The binder, an antibody Fv, covers a patch of Pseudomonas HopJ1 where helices meet a loop, mixing nonpolar side chains with acidic ones and exposed backbone. All structures and binding effects here are computed, and none has been measured.

Target sequence: MPAKWFMACRTTSGKRSTRKKRMPNNRRRSPRKPDMTDLNSLRNSLRSGEHAFADTLAFIAQGYDYQPQAFRNGNVDNAAGQNEGSCKTLGLALLEGLSDEEALLAFGEHYRSVQATPEGSDHGNIRALIANGLAGVKFEGEPLKRKV

Starting design: VH: QVQLQQSDAELVKPGASVKISCKASGYNFSIKTMHWVKQKPEQGLEWIGYIPILLGFTKYNEKFKGKATLTADKSSSTAYMQLNSLTSEDSAVYFCKMEGTGYWGQGTTLTVSS VL: DIVMTQSQKFMSTSLGNRVSVTCKASQNVGNNLAWFQQKPGQSPKTLIYSASTRASGVPDRFTGSGSGTDFTLTINNVQSEDLAEYFCQQYKSLPYTFGGGTKLEIK

In silico complex, binder last:
């Protein structure tokens, strides 16, 4: 069996924002933690039916610092640095409490391709997410941290 | 655990349409794919098509294009199959089957008789 | 369309025996093959998928083997509740297709 994954997938109550009190008055403000307005914009895009995976990656790049982490997704083992798009997307979903539906839609065209090819074996992390939901995802560490 | 409950048996006349329902419980219906299968008595099974619930597109066996229309309602966790222009060749038991779970509905018997 | 052939339409056996149900595909389907059991008056149930993987809750006396074009469902230590019809299905290519079925009778 692969190495034990230590972080159980669950709904997080991570509404703790520890940085609200200090607002610098310069351009460094663009690297901010996502707020409800930013997440609402992401969720609206997810519901559009036309969300592109590149838009998920852009959202993550704007609001989060990425650290490659090993993770298990159902029966799919991912070493640190493997499947980085999945690592980022599933990391976002767990950190921000996305639903299973939102996490799947965040894969954009790749999710649509998986659903068009149910007999396929590609996109193993998307197929495992369909089978087990986010509850089947366990990271060894934190793949994303909100930017300060 | 997943359960699939199909609508009751139908007795209809040729030329009519019928809409068979398949209600899912015990799992996240919206991220799954529903398949539909036809079984005539003493005959094999025929695959009709599938519908990924969240995305709502459909794929059909060419034999059933124009005959069957697959839809789903995420809010009620129910998939539907409409069969049009019914003939006696459409008399069969119809099953829904959730992909990847091994679960089948109990079947809906359709009898097309004049 | 890929044609799935189960050459034995009927098979008869006794309790405790071993039986093998065969299925042949007209084209290579890799391991994209499932086996279903349908008891009289019931809906089908999935026994095996990916040619050899038992579905949840299926007794280990049921085993699937083969790949490509030739597949076998083996039932060891046949029980009275194994009275059923057994179907194979390929899901490699659309349209997905089923074998004609094999009815297992128990003397």
């Amino acid at each position: 069996m692969p190495a034990k994954w230590f972080m159980a997938c669950r709904t997080t109550s991570g509404k703790r924002s520890t940085r609200k009190k200090r607002m610098p008055n310069n351009r460094r403000r663009s690297p901010r933690k996502p707020d409800m307005t930013d997440l609402n914009s992401l969720r609206n895009s997810l519901r559009s039916g036309e969300h592109a995976f590149a838009d998920t990656l852009a959202f993550i790049a704007q609001g989060y610092d990425y650290q490659p982490q090993a993770f298990r997704n159902g029966n799919v083992d991912n070493a640190a640095g493997q499947n980085e798009g999945s690592c980022k997307t599933l990391g976002l979903a767990l950190l921000e409490g996305l639903s299973d539906e939102e996490a799947l839609l965040a894969f954009g065209e790749h999710y649509r391709s998986v659903q068009a090819t149910p007999e396929g074996s590609d996109h193993g992390n998307i197929r495992a997410l369909i089978a087990n939901g986010l509850a089947g995802v366990k990271f060894e560490g934190e793949p994303l941290k909100r930017k300060v | 655990q997943v359960q699939l409950q199909q609508s009751d048996a139908e007795l209809v006349k040729p030329g009519a349409s019928v809409k068979i329902s398949c209600k899912a419980s015990g799992y996240n219906f919206s991220i799954k794919t529903m398949h539909w299968v036809k079984q005539k008595p003493e005959q094999g099974l025929e695959w009709i098509g599938y519908i990924p619930i969240l995305l709502g597109f459909t794929k059909y066996n060419e034999k059933f294009k124009g005959k069957a229309t697959l839809t789903a309602d995420k809010s009620s966790s129910t998939a539907y199959m409409q069969l049009n222009s019914l003939t006696s060749e459409d008399s069969a038991v119809y099953f829904c089957k959730m992909e990847g779970t091994g679960y089948w509905g109990q079947g809906t018997t359709l009898t097309v008789s004049s | 369309d890929i044609v799935m052939t189960q050459s034995q339409k009927f098979m008869s056996t006794s309790l405790g025996n071993r039986v093998s149900v065969t299925c042949k595909a007209s084209q290579n389907v890799g391991n994209n093959l499932a086996w279903f059991q349908q008891k009289p008056g019931q809906s089908p149930k999935t026994l095996i998928y990916s040619a050899s993987t038992r579905a949840s809750g299926v007794p280990d006396r049921f085993t699937g083997s083969g790949s490509g074009t030739d597949f076998t469902l083996t039932i060891n230590n046949v029980q009275s509740e194994d009275l059923a019809e057994y179907f194979c299905q390929q899901y490699k290519s659309l349209p997905y297709t089923f074998g004609g079925g094999t009815k297992l009778e128990i003397k």

Residues are numbered sequentially along each chain, with no antibody scheme applied. Binder residues are marked VH or VL. Each mutant is built on the baseline, the best design so far, and compared with it.

## VH 52, 57 and 99

Q: VH P52 touches target Q115, VH F57 lies against target Q115 and A116, and VH E99 grazes target P118. What is the predicted binding consequence of VH P52->A, F57->K and E99->S together?

A: Improvement. The pose shifts: VH A52 still meets target Q115, VH K57 hydrogen-bonds to the backbone of target G49, and VH S99 settles against target P118. VH I31 and T33 gain hydrogen bonds to target Y111 and Q115 respectively, while those to target A131 disappear. Removing an acid near target E119 may help, but no edit is isolated. All three enter the baseline.

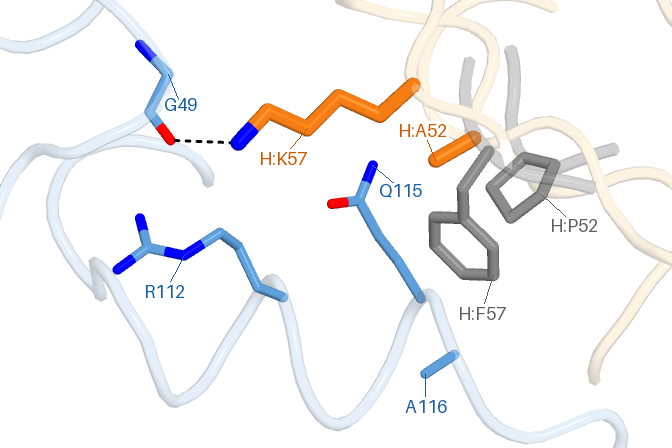
VH F57->K and P52->A near target G49, R112, Q115 and A116, with old side chains gray, new ones orange and target residues blue. Each close-up shows one of several predicted models, with close polar atoms joined by dashes; a bond that most other predictions lack is treated as absent in the text.

## VH 33 and 55, VL 91

Q: VH T33 hydrogen-bonds to the backbone of target Q115, VH L55 touches target L105, and VL Y91 covers target T117, P118 and E119. What do VH T33->V, VH L55->F and VL Y91->V do to the modelled strength of the complex?

A: They weaken it greatly. VH V33 meets target P118, VH F55 touches target G49 and L105, and VL V91 keeps only target E119. Valine lacks threonine's hydroxyl, so the bond to target Q115 goes, one plausible cost among several.

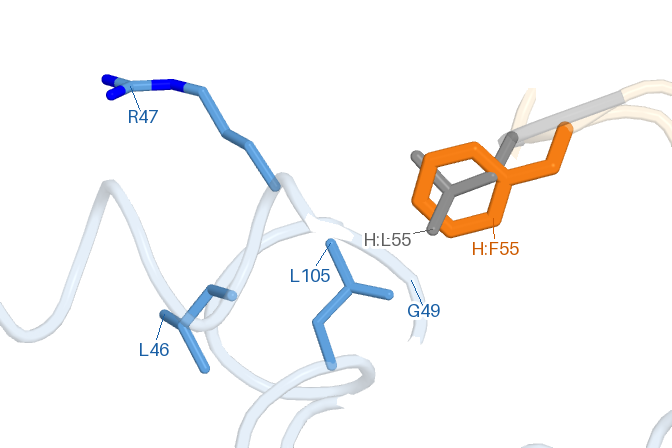
VH L55->F beside target L46, R47, G49 and L105.

## VL 50

Q: VL S50, in CDR-L2, hydrogen-bonds to both the side chain and backbone of target S121. Compared with the baseline, does VL S50->L improve predicted binding?

A: No, it declines. Leucine rests against target G120 and S121, but its side chain cannot hydrogen-bond. Nonpolar contact seems a poor exchange at this polar stretch of loop.

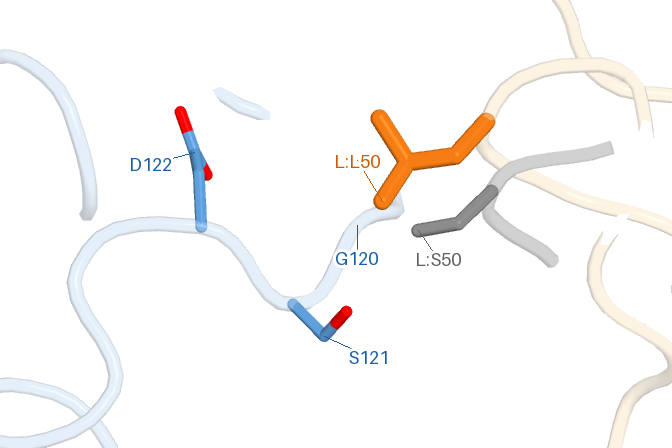
VL S50->L beside target G120, S121 and D122.

## VH 32

Q: VH K32, in CDR-H1, only brushes target I130. Would VH K32->V be expected to strengthen the grip?

A: No, it weakens the predicted grip sharply, and the mutant cannot be placed reliably. So light a contact does not explain the loss. In the starting design this lysine reaches the backbone of target I130 and A131, so its length and polar tip may matter.

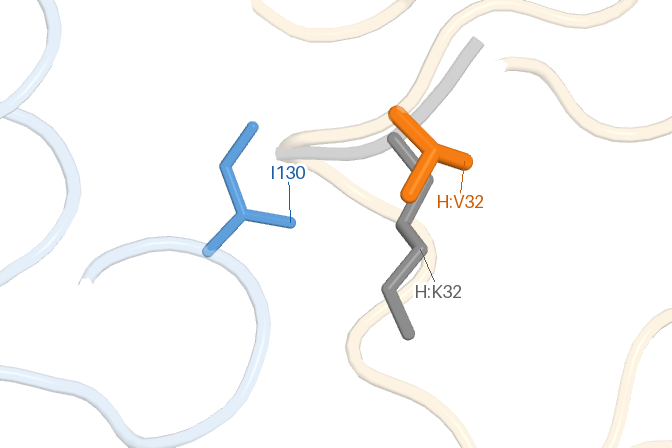
VH K32->V near target I130.

## VH 31

Q: VH I31 nestles among target E101, L104 and I130, and its backbone hydrogen-bonds to target Y111. Is VH I31->Q favourable or unfavourable for predicted binding?

A: Strongly unfavourable, with no dependable pose. Glutamine puts a polar amide against target leucine and isoleucine, which probably need a nonpolar partner to fill the space between them.

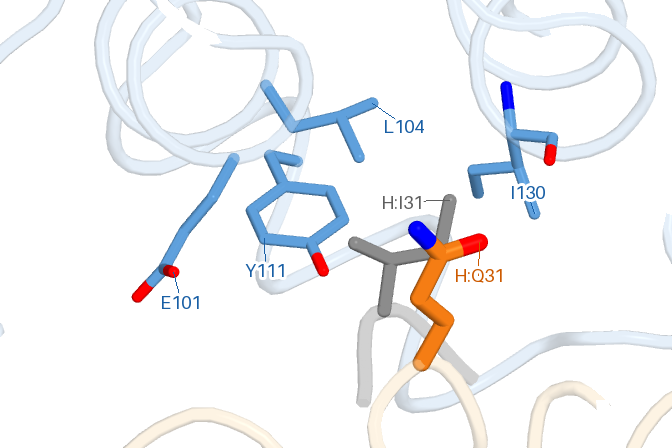
VH I31->Q among target E101, L104, Y111 and I130.

## VH 31, 99 and 101

Q: VH I31 sits against target E101, L104 and I130, VH S99 touches target P118, and VH T101 skims target E119. What is the predicted consequence of VH I31->T, S99->M and T101->L?

A: Decline, and a large one. No trustworthy pose emerges. Threonine is smaller and more polar than isoleucine, which fits the glutamine result, but the bulkier CDR-H3 residues could also crowd the target loop.

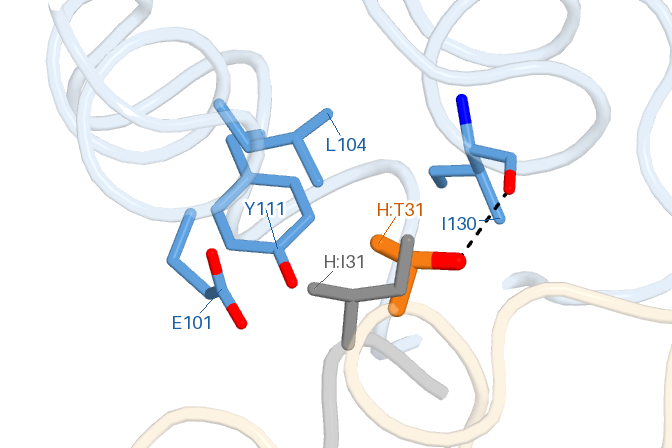
VH I31->T among target E101, L104, Y111 and I130.

## VH 55

Q: VH L55, in CDR-H2, leans on target L105. What does VH L55->K do to the computed strength of the complex?

A: It weakens it severely, leaving the binding position uncertain. A leucine-to-leucine contact keeps nonpolar surface out of water, and a charged side chain is probably a poor substitute. Phenylalanine also appears here in a losing mutant, so shape may count too.

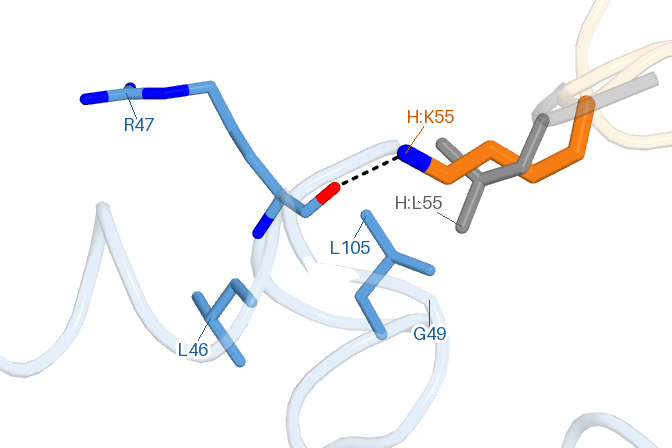
VH L55->K beside target L46, R47, G49 and L105.

## VH 52

Q: VH A52 touches target Q115. Relative to the baseline, does VH A52->F improve predicted binding?

A: No, it falls steeply, and the model finds no convincing arrangement. The likely reason is space: an aromatic ring is hard to fit where a methyl group already meets the target helix.

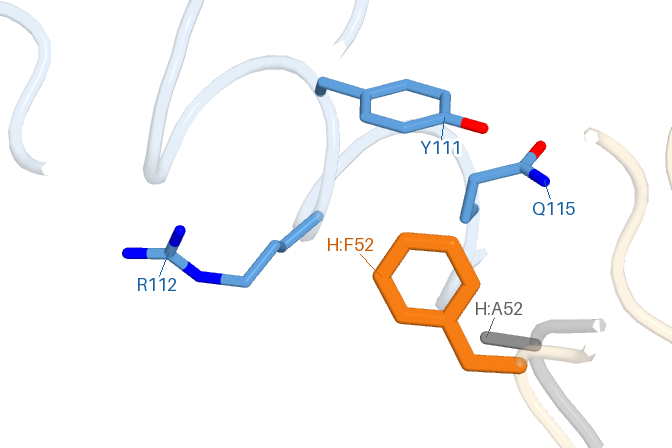
VH A52->F near target Y111, R112 and Q115.

## VH 52 and VL 29

Q: VH A52 contacts target Q115, while VL V29 has no lasting target contact. Would VH A52->P, restoring the starting residue, and VL V29->I strengthen the modelled grip?

A: No, they weaken it greatly. Proline still touches target Q115 and VL I29 stays off the interface. VH L54 gains contacts with target Y111 and Q115, while VL Y96 leaves target T117. These changes hardly explain the drop, though proline may constrain CDR-H2 in a way the shifted pose tolerates poorly.

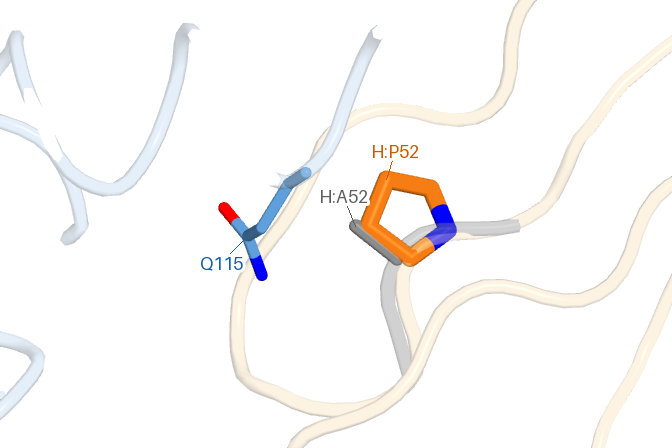
VH A52->P beside target Q115.

## VH 31, 55 and 101

Q: VH I31 contacts target E101, L104 and I130, VH L55 meets target L105, and VH T101 lightly touches target E119. Are VH I31->A, L55->M and T101->D predicted to be favourable or unfavourable?

A: Very unfavourable, and no pose can be trusted. Alanine may leave a gap, methionine lacks leucine's branched shape, and aspartate brings negative charge near target E119. Any of these could contribute.

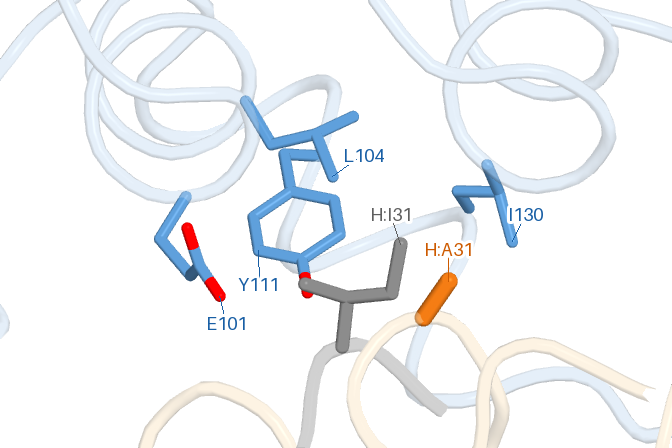
VH I31->A, with the mutant laid onto the baseline's pose, among target E101, L104, Y111 and I130.

## VH 34 and 57, VL 29

Q: VH K57 hydrogen-bonds to the backbone of target G49, while VH M34 and VL V29 make no steady target contact. What is the predicted consequence of VH M34->L, VH K57->I and VL V29->I?

A: None to speak of, so the baseline stays. The pose shifts and VH I57 meets target Q115, while the other edited residues remain off the interface. VH K32 regains its hydrogen bond to target A131, but VH I31 and T33 lose theirs, so gains and losses may cancel. VL V29->I looks tolerable here, which points toward proline as the cause of the earlier drop.

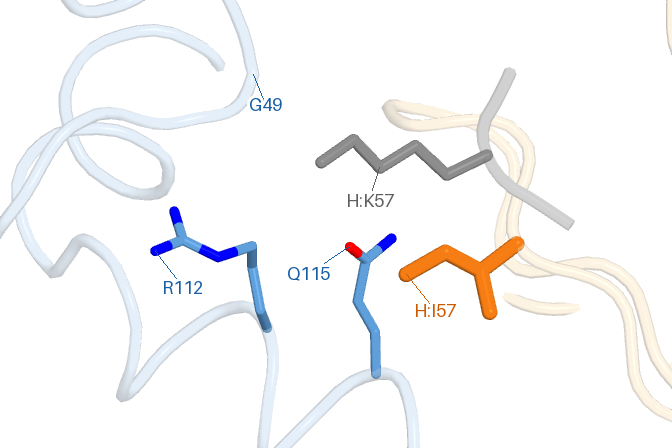
VH K57->I near target G49, R112 and Q115.

## VH 54 and 100, VL 49

Q: VH L54 lies against target E101 and L105, VH G100 shares a backbone hydrogen bond with target P118, and framework residue VL Y49 covers target E119 and G120. What do VH L54->I, VH G100->A and VL Y49->K do to the predicted complex?

A: They weaken it greatly, and its geometry becomes unreliable. Altered branching against the helix or loss of the aromatic ring against the loop could be responsible, but the edits cannot be separated.

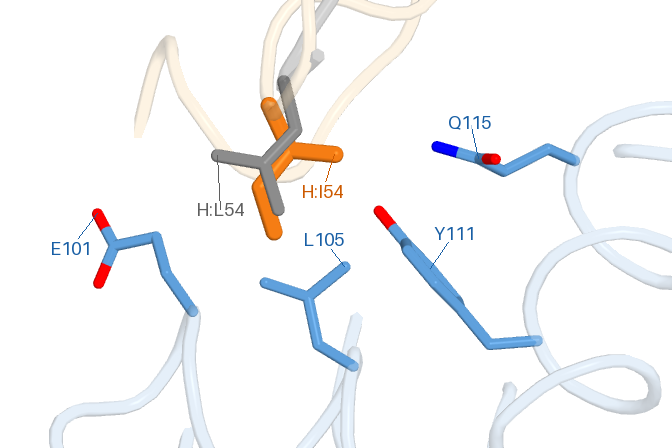
VH L54->I near target E101, L105, Y111 and Q115.

## VH 35 and 50

Q: VH H35 touches target P118, and VH Y50 touches target A116. Against the baseline, do VH H35->F and Y50->N improve predicted binding?

A: No, it declines. VH F35 meets target T117 and P118, but VH N50 has no stable contact, probably because it is too short. VH S99 also leaves target P118, and VH N28 loses its hydrogen bond to target E101.

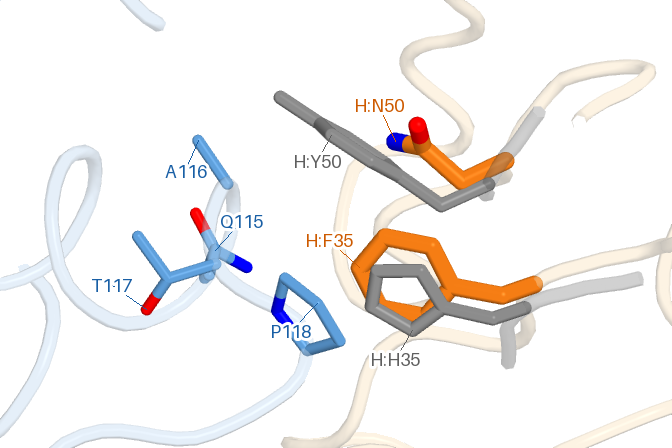
VH H35->F and Y50->N beside target Q115, A116, T117 and P118.

## VH 27 and 35, VL 91

Q: VH Y27 hydrogen-bonds to target D100, VH H35 meets target P118, and VL Y91 spans target T117 to E119. Would VH Y27->N, VH H35->Y and VL Y91->F strengthen the computed grip?

A: No, they weaken it. VH N27 loses contact, VH Y35 stays on target P118, and VL F91 retains only target E119. VL S50 gains a hydrogen bond, but those from VH K97 and G100 to the backbone of target P118 vanish, as does that from VH N28 to target E101. The net loss of polar contacts may explain the decline.

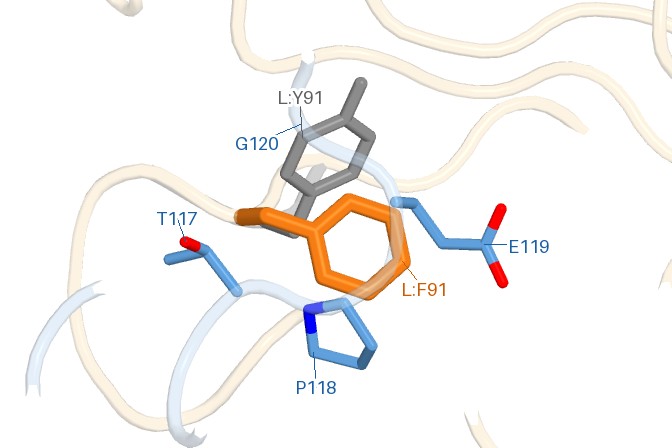
VL Y91->F beside target T117, P118, E119 and G120.

## VL 91

Q: VL Y91, in CDR-L3, lies along target T117, P118 and E119. Is VL Y91->Q alone favourable or unfavourable for predicted binding?

A: Favourable, and it joins the baseline. Glutamine touches only target P118. VH L54 gains target Y111, while VH K97 loses its hydrogen bond to target P118 and VL Y96 leaves target T117. The contacts do not clearly explain the gain, but a slimmer polar side chain may suit this acidic loop.

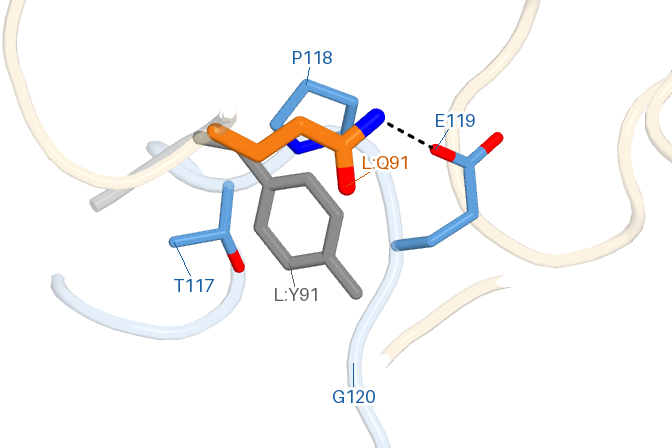
VL Y91->Q beside target T117, P118, E119 and G120.

## VH 100 and VL 91

Q: VH G100 makes a backbone hydrogen bond with target P118, which VL Q91 also touches. What is the predicted consequence of VH G100->K and VL Q91->N?

A: Improvement, and both are kept. Both new side chains rest against target E119, and VH K100 hydrogen-bonds to the backbone of target G120. VH L54 adds target L104, although VH K97 loses its salt bridge to target E119, and VH H35 and Y50 each give up a contact. Positive charge plausibly suits the acidic loop, but neither edit is tested alone.

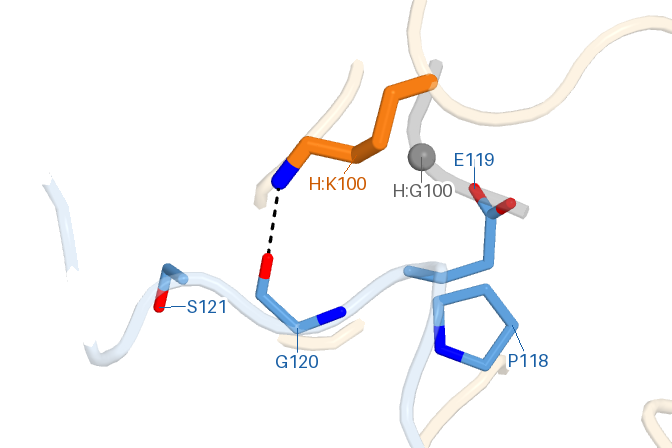
VH G100->K beside target P118, E119, G120 and S121.

## The resulting design

This mutant is the best overall, predicted to bind far better than the start, with a confidently modelled interface. It carries VH P52->A, F57->K, E99->S and G100->K, plus VL Y91->N.

Final design: VH: QVQLQQSDAELVKPGASVKISCKASGYNFSIKTMHWVKQKPEQGLEWIGYIAILLGKTKYNEKFKGKATLTADKSSSTAYMQLNSLTSEDSAVYFCKMSKTGYWGQGTTLTVSS VL: DIVMTQSQKFMSTSLGNRVSVTCKASQNVGNNLAWFQQKPGQSPKTLIYSASTRASGVPDRFTGSGSGTDFTLTINNVQSEDLAEYFCQQNKSLPYTFGGGTKLEIK

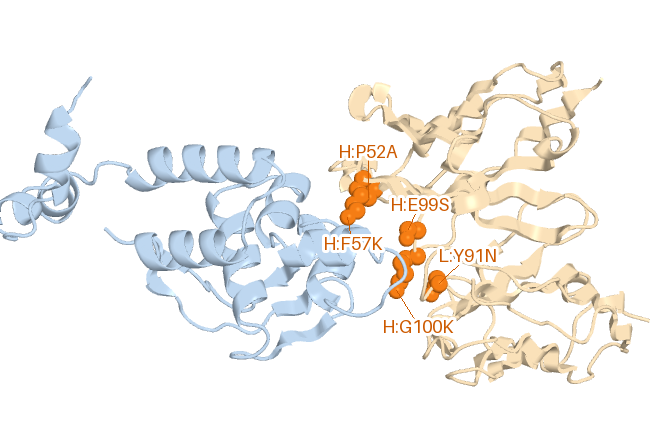
The whole final complex, with the target pale blue, the binder pale orange and side chains that differ from the start as orange spheres.

## What HopJ1 wants from a binder

On the helices, the predictions favour branched nonpolar side chains: VH I31 against target L104 and I130, and VH L54 and L55 against target L105 and Y111. VH 52 does best as a small alanine beside target Q115, while VH 57 appears more permissive. Polar groups complete this side, with VH N28 and S30 hydrogen-bonding to target E101 and VH K32 reaching the backbone of target I130 and A131.

Around the loop at target P118 to S121, the predictions favour polar partners: histidine at VH 35, serine at VH 99 and VL 50, lysine at VH 100, and an amide at VL 91. VH Y50 supplies both a ring against target P118 and hydrogen bonds to the backbone of target Q115 and A116.

The clearest predicted liabilities, each tested alone, are glutamine at VH 31, valine at VH 32, phenylalanine at VH 52, lysine at VH 55 and leucine at VL 50. Proline at VH 52 and larger aromatic rings at VH 35 also look unhelpful, though they are seen only alongside other edits.